# A helical minibinder on a PD-(D/E)XK nuclease domain

The binder covered a largely helical face of a PD-(D/E)XK nuclease domain-containing protein. The middle of this surface was hydrophobic, with tyrosine-bearing loops and charged side chains around it.

Target sequence: MDRPQGNIANSSGTVLEQNVVSTFKAKGFEVVKYSFWEKNKNKYGGELILKNVPFESIYGHKAYTEFLLKSKKYNLEIRIECKWQQSPGSVDEKLPYLYLNCVESMLENHIIIIIDGGGYKEGALKWIKESARTRKYQNSNMKNIQIMNIVEFMTWANNNF

Starting minibinder, 84 residues: QRRRSSSSSSSSFLRNLSDLLDEFRQQMPTMSDEEVYRFLRRFFRSVRGVTFSPEDQREIDEIMAELLRLLIQRDDLQEERRRQ

In silico complex, binder last:
Amino acid sequence: MDRPQGNIANSSGTVLEQNVVSTFKAKGFEVVKYSFWEKNKNKYGGELILKNVPFESIYGHKAYTEFLLKSKKYNLEIRIECKWQQSPGSVDEKLPYLYLNCVESMLENHIIIIIDGGGYKEGALKWIKESARTRKYQNSNMKNIQIMNIVEFMTWANNNF
Amino acid sequence: QRRRSSSSSSSSFLRNLSDLLDEFRQQMPTMSDEEVYRFLRRFFRSVRGVTFSPEDQREIDEIMAELLRLLIQRDDLQEERRRQ
Repeated sequence: MDRPQGNIANSSGTVLEQNVVSTFKAKGFEVVKYSFWEKNKNKYGGELILKNVPFESIYGHKAYTEFLLKSKKYNLEIRIECKWQQSPGSVDEKLPYLYLNCVESMLENHIIIIIDGGGYKEGALKWIKESARTRKYQNSNMKNIQIMNIVEFMTWANNNF
Repeated sequence: QRRRSSSSSSSSFLRNLSDLLDEFRQQMPTMSDEEVYRFLRRFFRSVRGVTFSPEDQREIDEIMAELLRLLIQRDDLQEERRRQ
């Protein structure tokens, strides 16, 4: 039995994921696995946070982000990726790879990357924030890519929903 | 002496990635943003469809870290030139 029951005590990416879920459940969004929603879209309303959302990476592999926020009321679709790192030494999370996937591979034009945990190097965070802010390499699709920590995300959600 | 009988794509793609990274290291100070973008596409597409072993993944992680370091270095050089 693997059903999450809201008591996952893992300190890795689960903390960010649980924060996103709790935030949007409190705002009336229904939490659904993408694979369930995809098979029977008519069963679900217009205010959704979809989990485990596929895309084809620039490597040609099937990959997933944590969420896709869909709202008919606000007329938006926002892809949400969660990155949690508490310790230094993992710049190899491949921020250039992640950024290029946002630009070229993910279908949505609005993407939020939640980065927290305190372990990312300052130069790496600066690089991806500046790349997103200046829309670096976005020649064919102009996208809104936002980099936030969890506090900024919660503030953004409260201001917009 | 060890004969290179490893004709597997994993071995050859790592050499190719390392060669691309060396090319970028040498050329990036004078590259335009468009040229950097085209390089990044070439770089990531060169491993399109390749399945990484755990050993390959460790070396790829190091290559990716170096790529990021060079991208940061190149951006710093471009900013300094704009101010001068």

The binder's second helix ran across target Tyr137, Leu100 and Tyr59, while its third lay against target Pro96 and Trp127. Every structure here was computed, and every binding outcome was a prediction from a modeled interface, not a measurement. Each round introduced mutations into the best binder so far, called the reference.

## The second helix and its neighbors

The first round changed arginine 41 to glutamate. The arginine had rested against target Glu104 in a salt bridge. Relative to the reference, predicted binding deteriorated sharply. No reliable complex emerged, probably because an attractive pair had become two facing carboxylates.

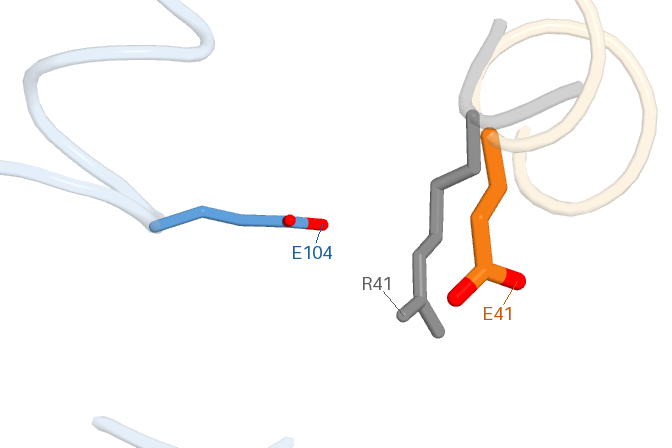
Arginine 41 to glutamate near target Glu104, with the old side chain gray, the new one orange and target residues blue. Only one of the repeated predictions is pictured each time, with dashes for its possible hydrogen bonds; the text follows the consensus of the predictions, so the two can differ.

Next came phenylalanine 44 to valine, replacing a ring that touched target Ile58, Tyr59, Pro96, Tyr97 and Leu100. As modeled, this appeared to impair binding severely, and the binder's placement became uncertain. A short, β-branched side chain may have fitted this site poorly.

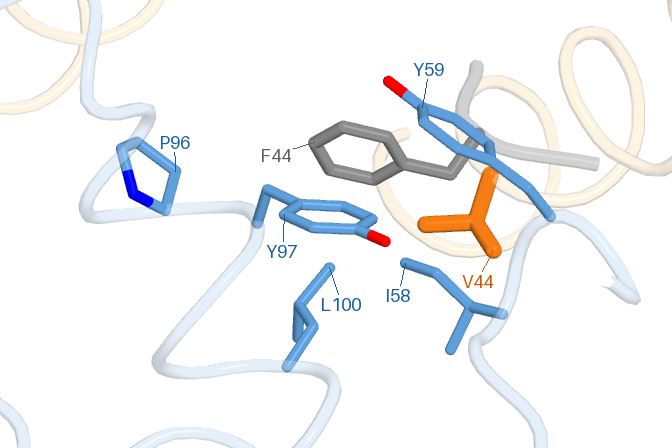
Phenylalanine 44 to valine, with target Ile58, Tyr59, Pro96, Tyr97 and Leu100.

Leucine 40, which lay against target Leu100 and Tyr137, was changed to isoleucine. Computed binding came out weaker than for the reference. Isoleucine kept both partners, but binder Phe44 lost target Pro96 and binder Leu68 lost target Ala124. Branching closer to the backbone may have nudged the helices out of position.

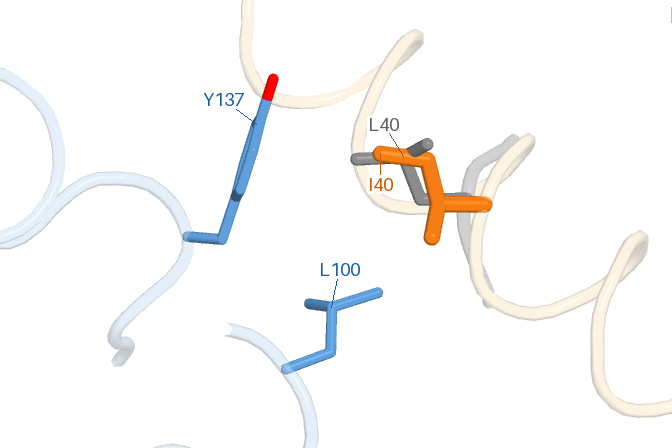
Leucine 40 to isoleucine, beside target Leu100 and Tyr137.

Leucine 40 to lysine, at that same site, was paired with arginine 48 to lysine, in a loop touching target Tyr59 and Gly60. Predicted affinity was greatly lowered, with no dependable docking arrangement. Burying a charge beside target Leu100 was a plausible cause, although the mutations were not separated.

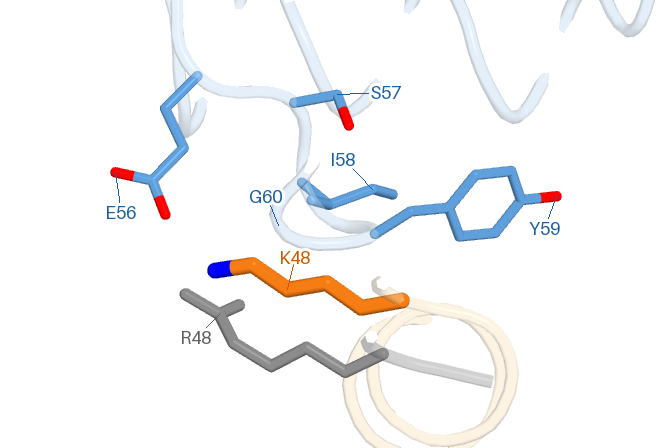
Arginine 48 to lysine, alongside target Glu56 through Gly60.

Valine 36 to threonine came with aspartate 75 to histidine. The valine had touched target Tyr137, while the aspartate had hydrogen-bonded to target Trp127 and paired with target Lys136. Versus the reference, the variant was predicted to bind far worse, and it could not be placed reliably. Added polarity at 36, lost charge at 75, or both could have been responsible.

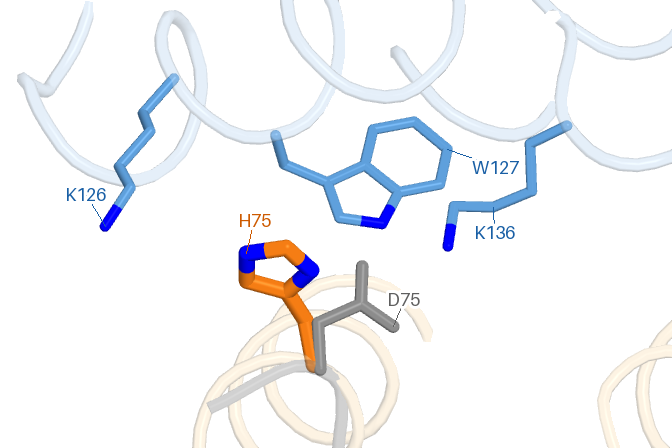
Aspartate 75 to histidine, with target Lys126, Trp127 and Lys136.

Phenylalanine 44 to arginine again replaced the ring on the target's hydrophobic center. According to the prediction, it made the binder much worse at holding the target. No clear binding mode remained, perhaps because nonpolar surroundings could not repay the cost of stripping water from a guanidinium group.

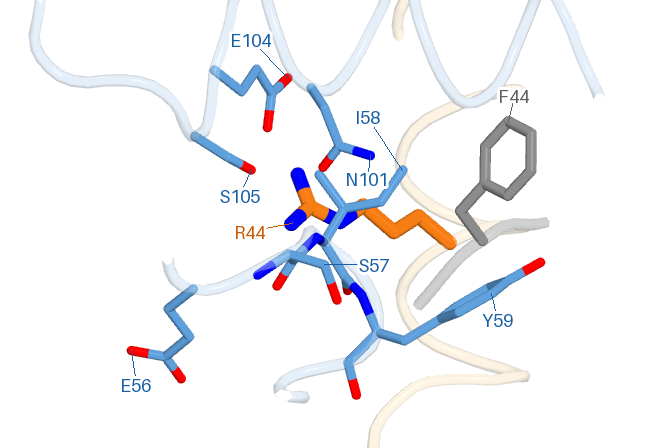
Phenylalanine 44 to arginine, with target residues including Glu56, Ile58, Tyr59 and Glu104.

## The third helix and the hydrophobic center

Aspartate 61 to glycine altered a third-helix residue that had no lasting contact with the target. Modeled binding deteriorated. Glycine found no steady partner either, so the contacts did not explain the result, though its flexibility may have loosened the helix.

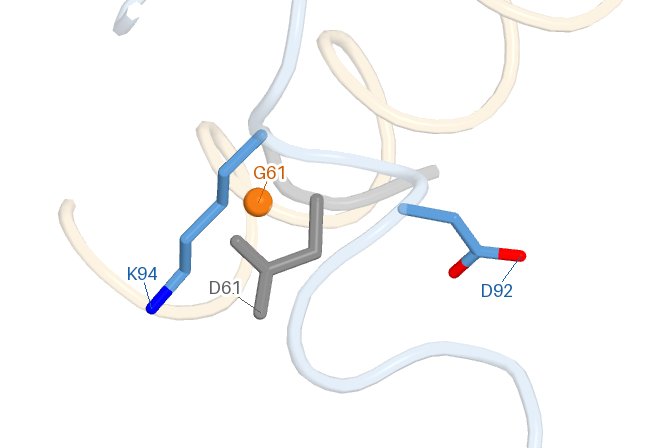
Aspartate 61 to glycine, with target Asp92 and Lys94.

Arginine 41 to asparagine removed the partner of target Glu104, while leucine 68 to arginine replaced a side chain nestled against target Pro96, Ala124 and Trp127. In the model, the pair appeared to impair binding greatly and left the binder's position unresolved. Either the missing salt bridge or the new charge on a nonpolar patch might have sufficed.

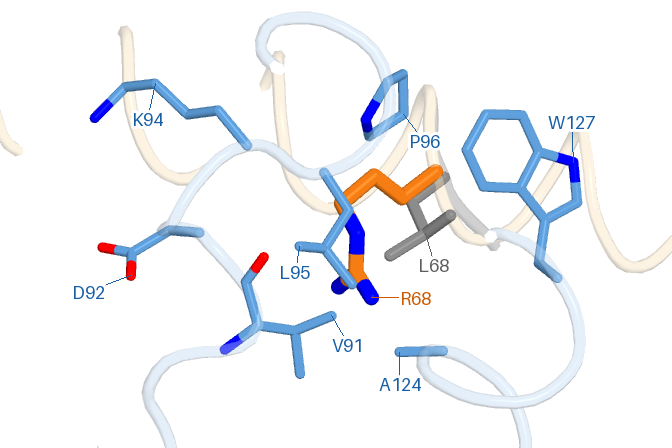
Leucine 68 to arginine, with target residues including Pro96, Ala124 and Trp127.

Phenylalanine 44 to valine returned at the hydrophobic center, now with aspartate 61 to lysine outside the contact surface. Predicted binding came out far weaker than for the reference, without a trustworthy pose. Valine alone had done likewise, so the lysine offered no evident rescue.

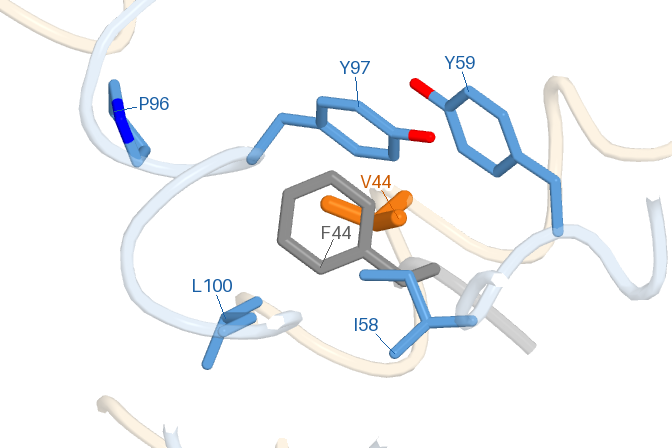
Phenylalanine 44 to valine, among target Ile58, Tyr59, Pro96, Tyr97 and Leu100.

Phenylalanine 44 to glycine removed that central side chain altogether. Computed affinity was neither appreciably raised nor lowered, and the starting design remained the reference. Glycine only grazed target Ile58, Tyr59 and Tyr97, but binder Phe43 and Met64 now met Tyr97, which also hydrogen-bonded to the backbone of binder Leu40. Neighbors apparently compensated for an empty site in a way that valine or arginine did not allow.

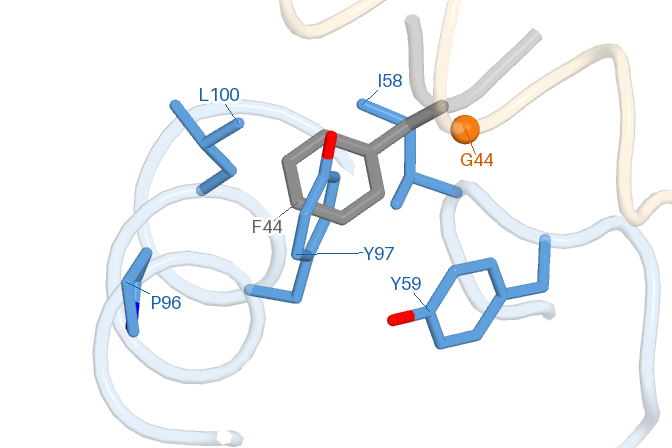
Phenylalanine 44 to glycine, with target Ile58, Tyr59, Pro96, Tyr97 and Leu100.

## Around the target's tyrosine-bearing loops

Leucine 40 to lysine was next combined with arginine 48 to isoleucine. The leucine had contacted target Leu100 and Tyr137, and the arginine target Tyr59 and Gly60. This variant was expected to bind far worse than the reference, and had no well-defined pose. Lysine 40 was common to both such pairings and thus the natural suspect, but both had also lost binder Arg48.

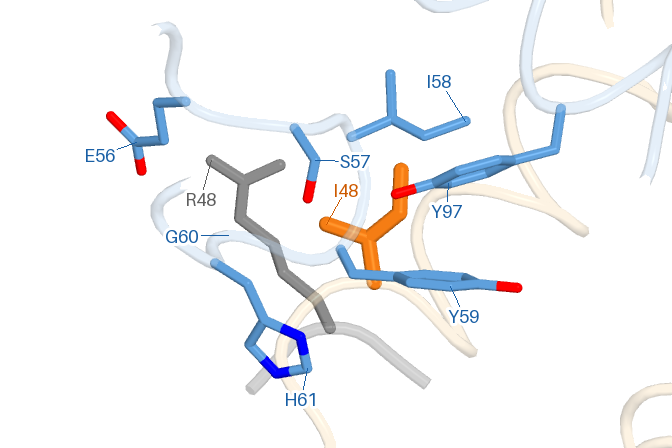
Arginine 48 to isoleucine, with target Glu56 through His61 and Tyr97.

Leucine 17 to alanine came with methionine 64 to lysine. The leucine, in the first helix, had no persistent target contact, and the methionine only brushed target Tyr59. According to the prediction, the pair made the binder far better at holding the target, and it became the reference.

The binder shifted. Its Lys64 and Phe43 lay against target Tyr59, its Arg48 hydrogen-bonded to the backbone of target Ser57, and its Leu68 reached target Glu93. In exchange, binder Phe44 left target Pro96 and Tyr97, and binder Arg41 lost its packing against target Glu104. Lysine's methylenes and positive tip could both suit an aromatic ring. Ala17 stayed off the interface but might have altered how the helices packed, so neither mutation earned sole credit.

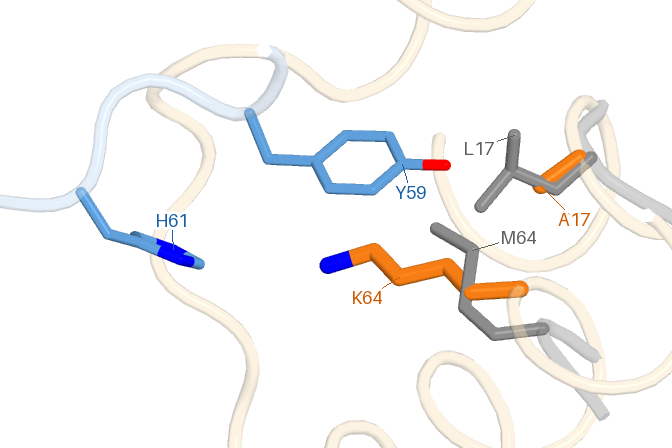
Methionine 64 to lysine and leucine 17 to alanine, with target Tyr59 and His61.

Arginine 69 to histidine was tried with leucine 71 to tyrosine. In the new reference, the arginine formed a salt bridge with target Glu93, and the leucine met target Trp127 through packing and a backbone hydrogen bond. Predicted binding deteriorated steeply, leaving no credible placement. The shorter, mostly neutral histidine may have broken the ion pair, or the tyrosine may have crowded the tryptophan.

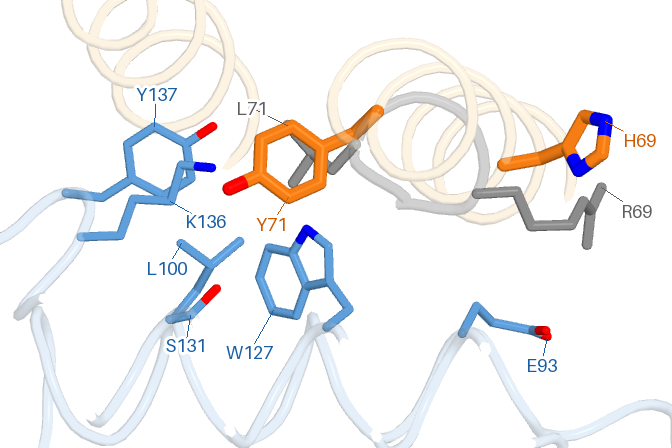
Leucine 71 to tyrosine and arginine 69 to histidine, with target residues including Glu93, Trp127 and Tyr137.

Tyrosine 37 to arginine replaced a ring that touched target Glu104 and Tyr137 and hydrogen-bonded to the glutamate. As modeled, it appeared to enhance binding, and it was carried forward. Arg37 kept target Tyr137 and added packing and a hydrogen bond with target Asn139, while binder Arg41 settled back against Glu104. The longer, flexible donor seemed better able to reach this loop.

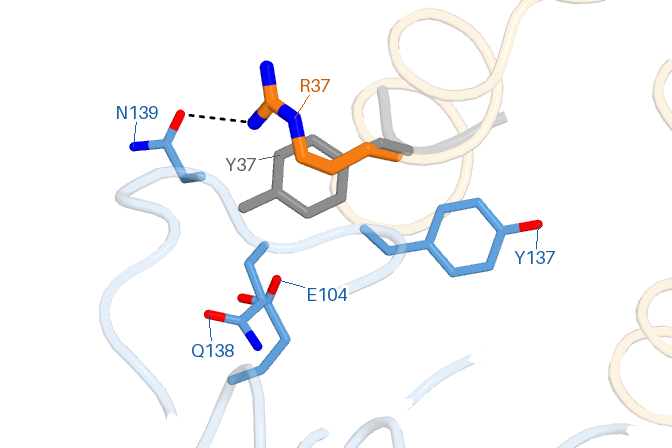
Tyrosine 37 to arginine, with target Glu104, Tyr137, Gln138 and Asn139.

## The middle of the interface and its rim

Aspartate 56 to threonine, at a position with no regular target partner, accompanied leucine 68 to tyrosine. That leucine now sat on target Glu93, Pro96 and Tyr97. Predicted binding came out about equal to the reference, which was retained. Tyr68 preserved those contacts and hydrogen-bonded to target Tyr59, suggesting room for a ring but little net reward.

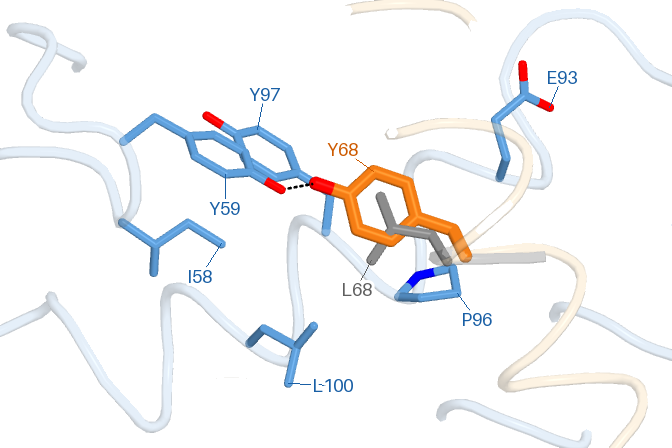
Leucine 68 to tyrosine, with target residues including Tyr59, Glu93, Pro96 and Tyr97.

Leucine 68 to tyrosine was then paired with glutamate 66 to arginine, another position without sustained target contact. Modeled affinity was essentially neither raised nor lowered, and neither mutation was kept. Tyr68 made the same contacts as before and also reached target Leu100, which binder Leu40 lost. One contact may simply have replaced another.

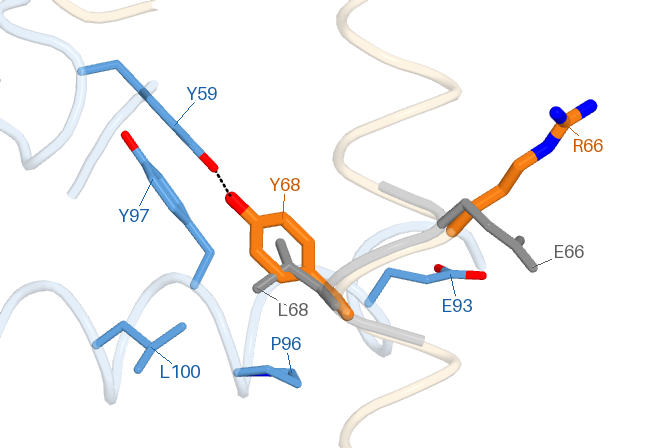
Leucine 68 to tyrosine and glutamate 66 to arginine, with target Tyr59, Glu93, Pro96, Tyr97 and Leu100.

Phenylalanine 44 to arginine was combined with arginine 74 to glutamine. The ring had covered target Ile58, Tyr59 and Leu100, while Arg74 had hydrogen-bonded to target Tyr137 near the like charge of target Lys136. Versus the reference, the variant was predicted to bind far worse.

Arg44 kept Ile58 and Tyr59 but lost Leu100, and Gln74 scarcely reached the target. Binder Asp33 gained a salt bridge to Lys136, but binder Leu40 and Arg41 lost their packing on target Tyr137 and Glu104, and binder Arg48 lost its bond to target Ser57. This fitted the earlier result for arginine at 44, though the glutamine may have contributed.

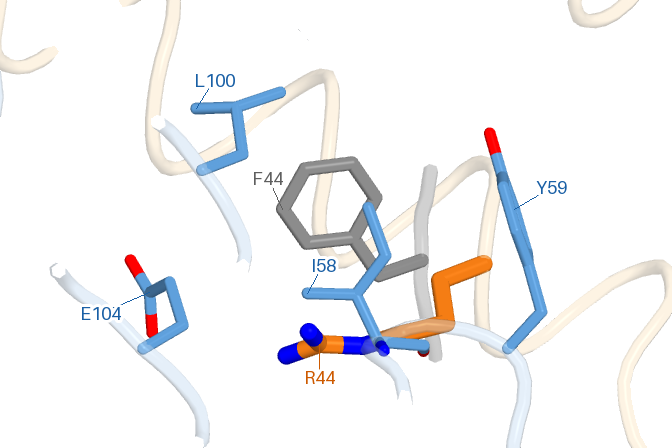
Phenylalanine 44 to arginine, with target Ile58, Tyr59, Leu100 and Glu104.

## The interface as a whole

The best design carried leucine 17 to alanine, tyrosine 37 to arginine and methionine 64 to lysine. It was predicted to bind far better than the start, with a confidently modeled interface.

Final sequence: QRRRSSSSSSSSFLRNASDLLDEFRQQMPTMSDEEVRRFLRRFFRSVRGVTFSPEDQREIDEIKAELLRLLIQRDDLQEERRRQ

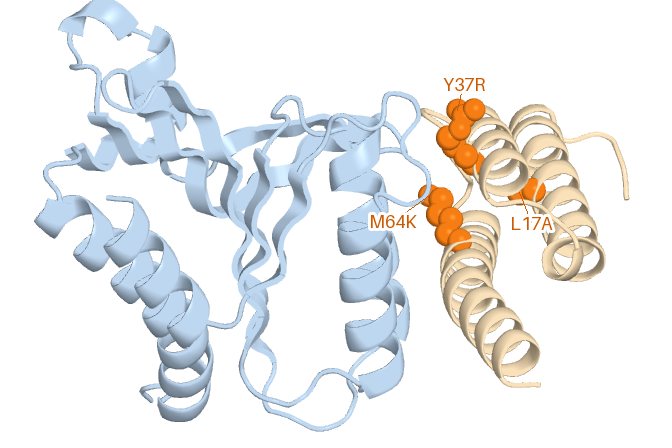
The final complex, with the target pale blue, the binder pale orange and side chains that differ from the start as orange spheres.

The predictions favored a nonpolar center: binder Val36 and Leu40 toward target Tyr137 and Leu100, binder Phe43, Phe44 and Val47 around target Tyr59, and binder Leu68, Leu71 and Ile72 across target Pro96 and Trp127. Around it they favored complementary charges, with binder Arg41, Arg48 and Arg69 facing target Glu104, Glu56 and Glu93, and binder Asp75 and Glu79 facing target Lys136 and Lys126. Long cationic side chains suited the target's tyrosine-bearing loops, with arginine at binder position 37 and lysine at 64, the latter tried only alongside alanine at 17.

On the binder, the models tolerated glycine at 44 and, in paired mutations, tyrosine at 68, without gain. They disfavored glutamate at 41, isoleucine at 40, valine or arginine at 44, and glycine at 61. Less directly, the paired rounds argued against putting charge at 40 or 68 and against disturbing the salt bridges at the rim.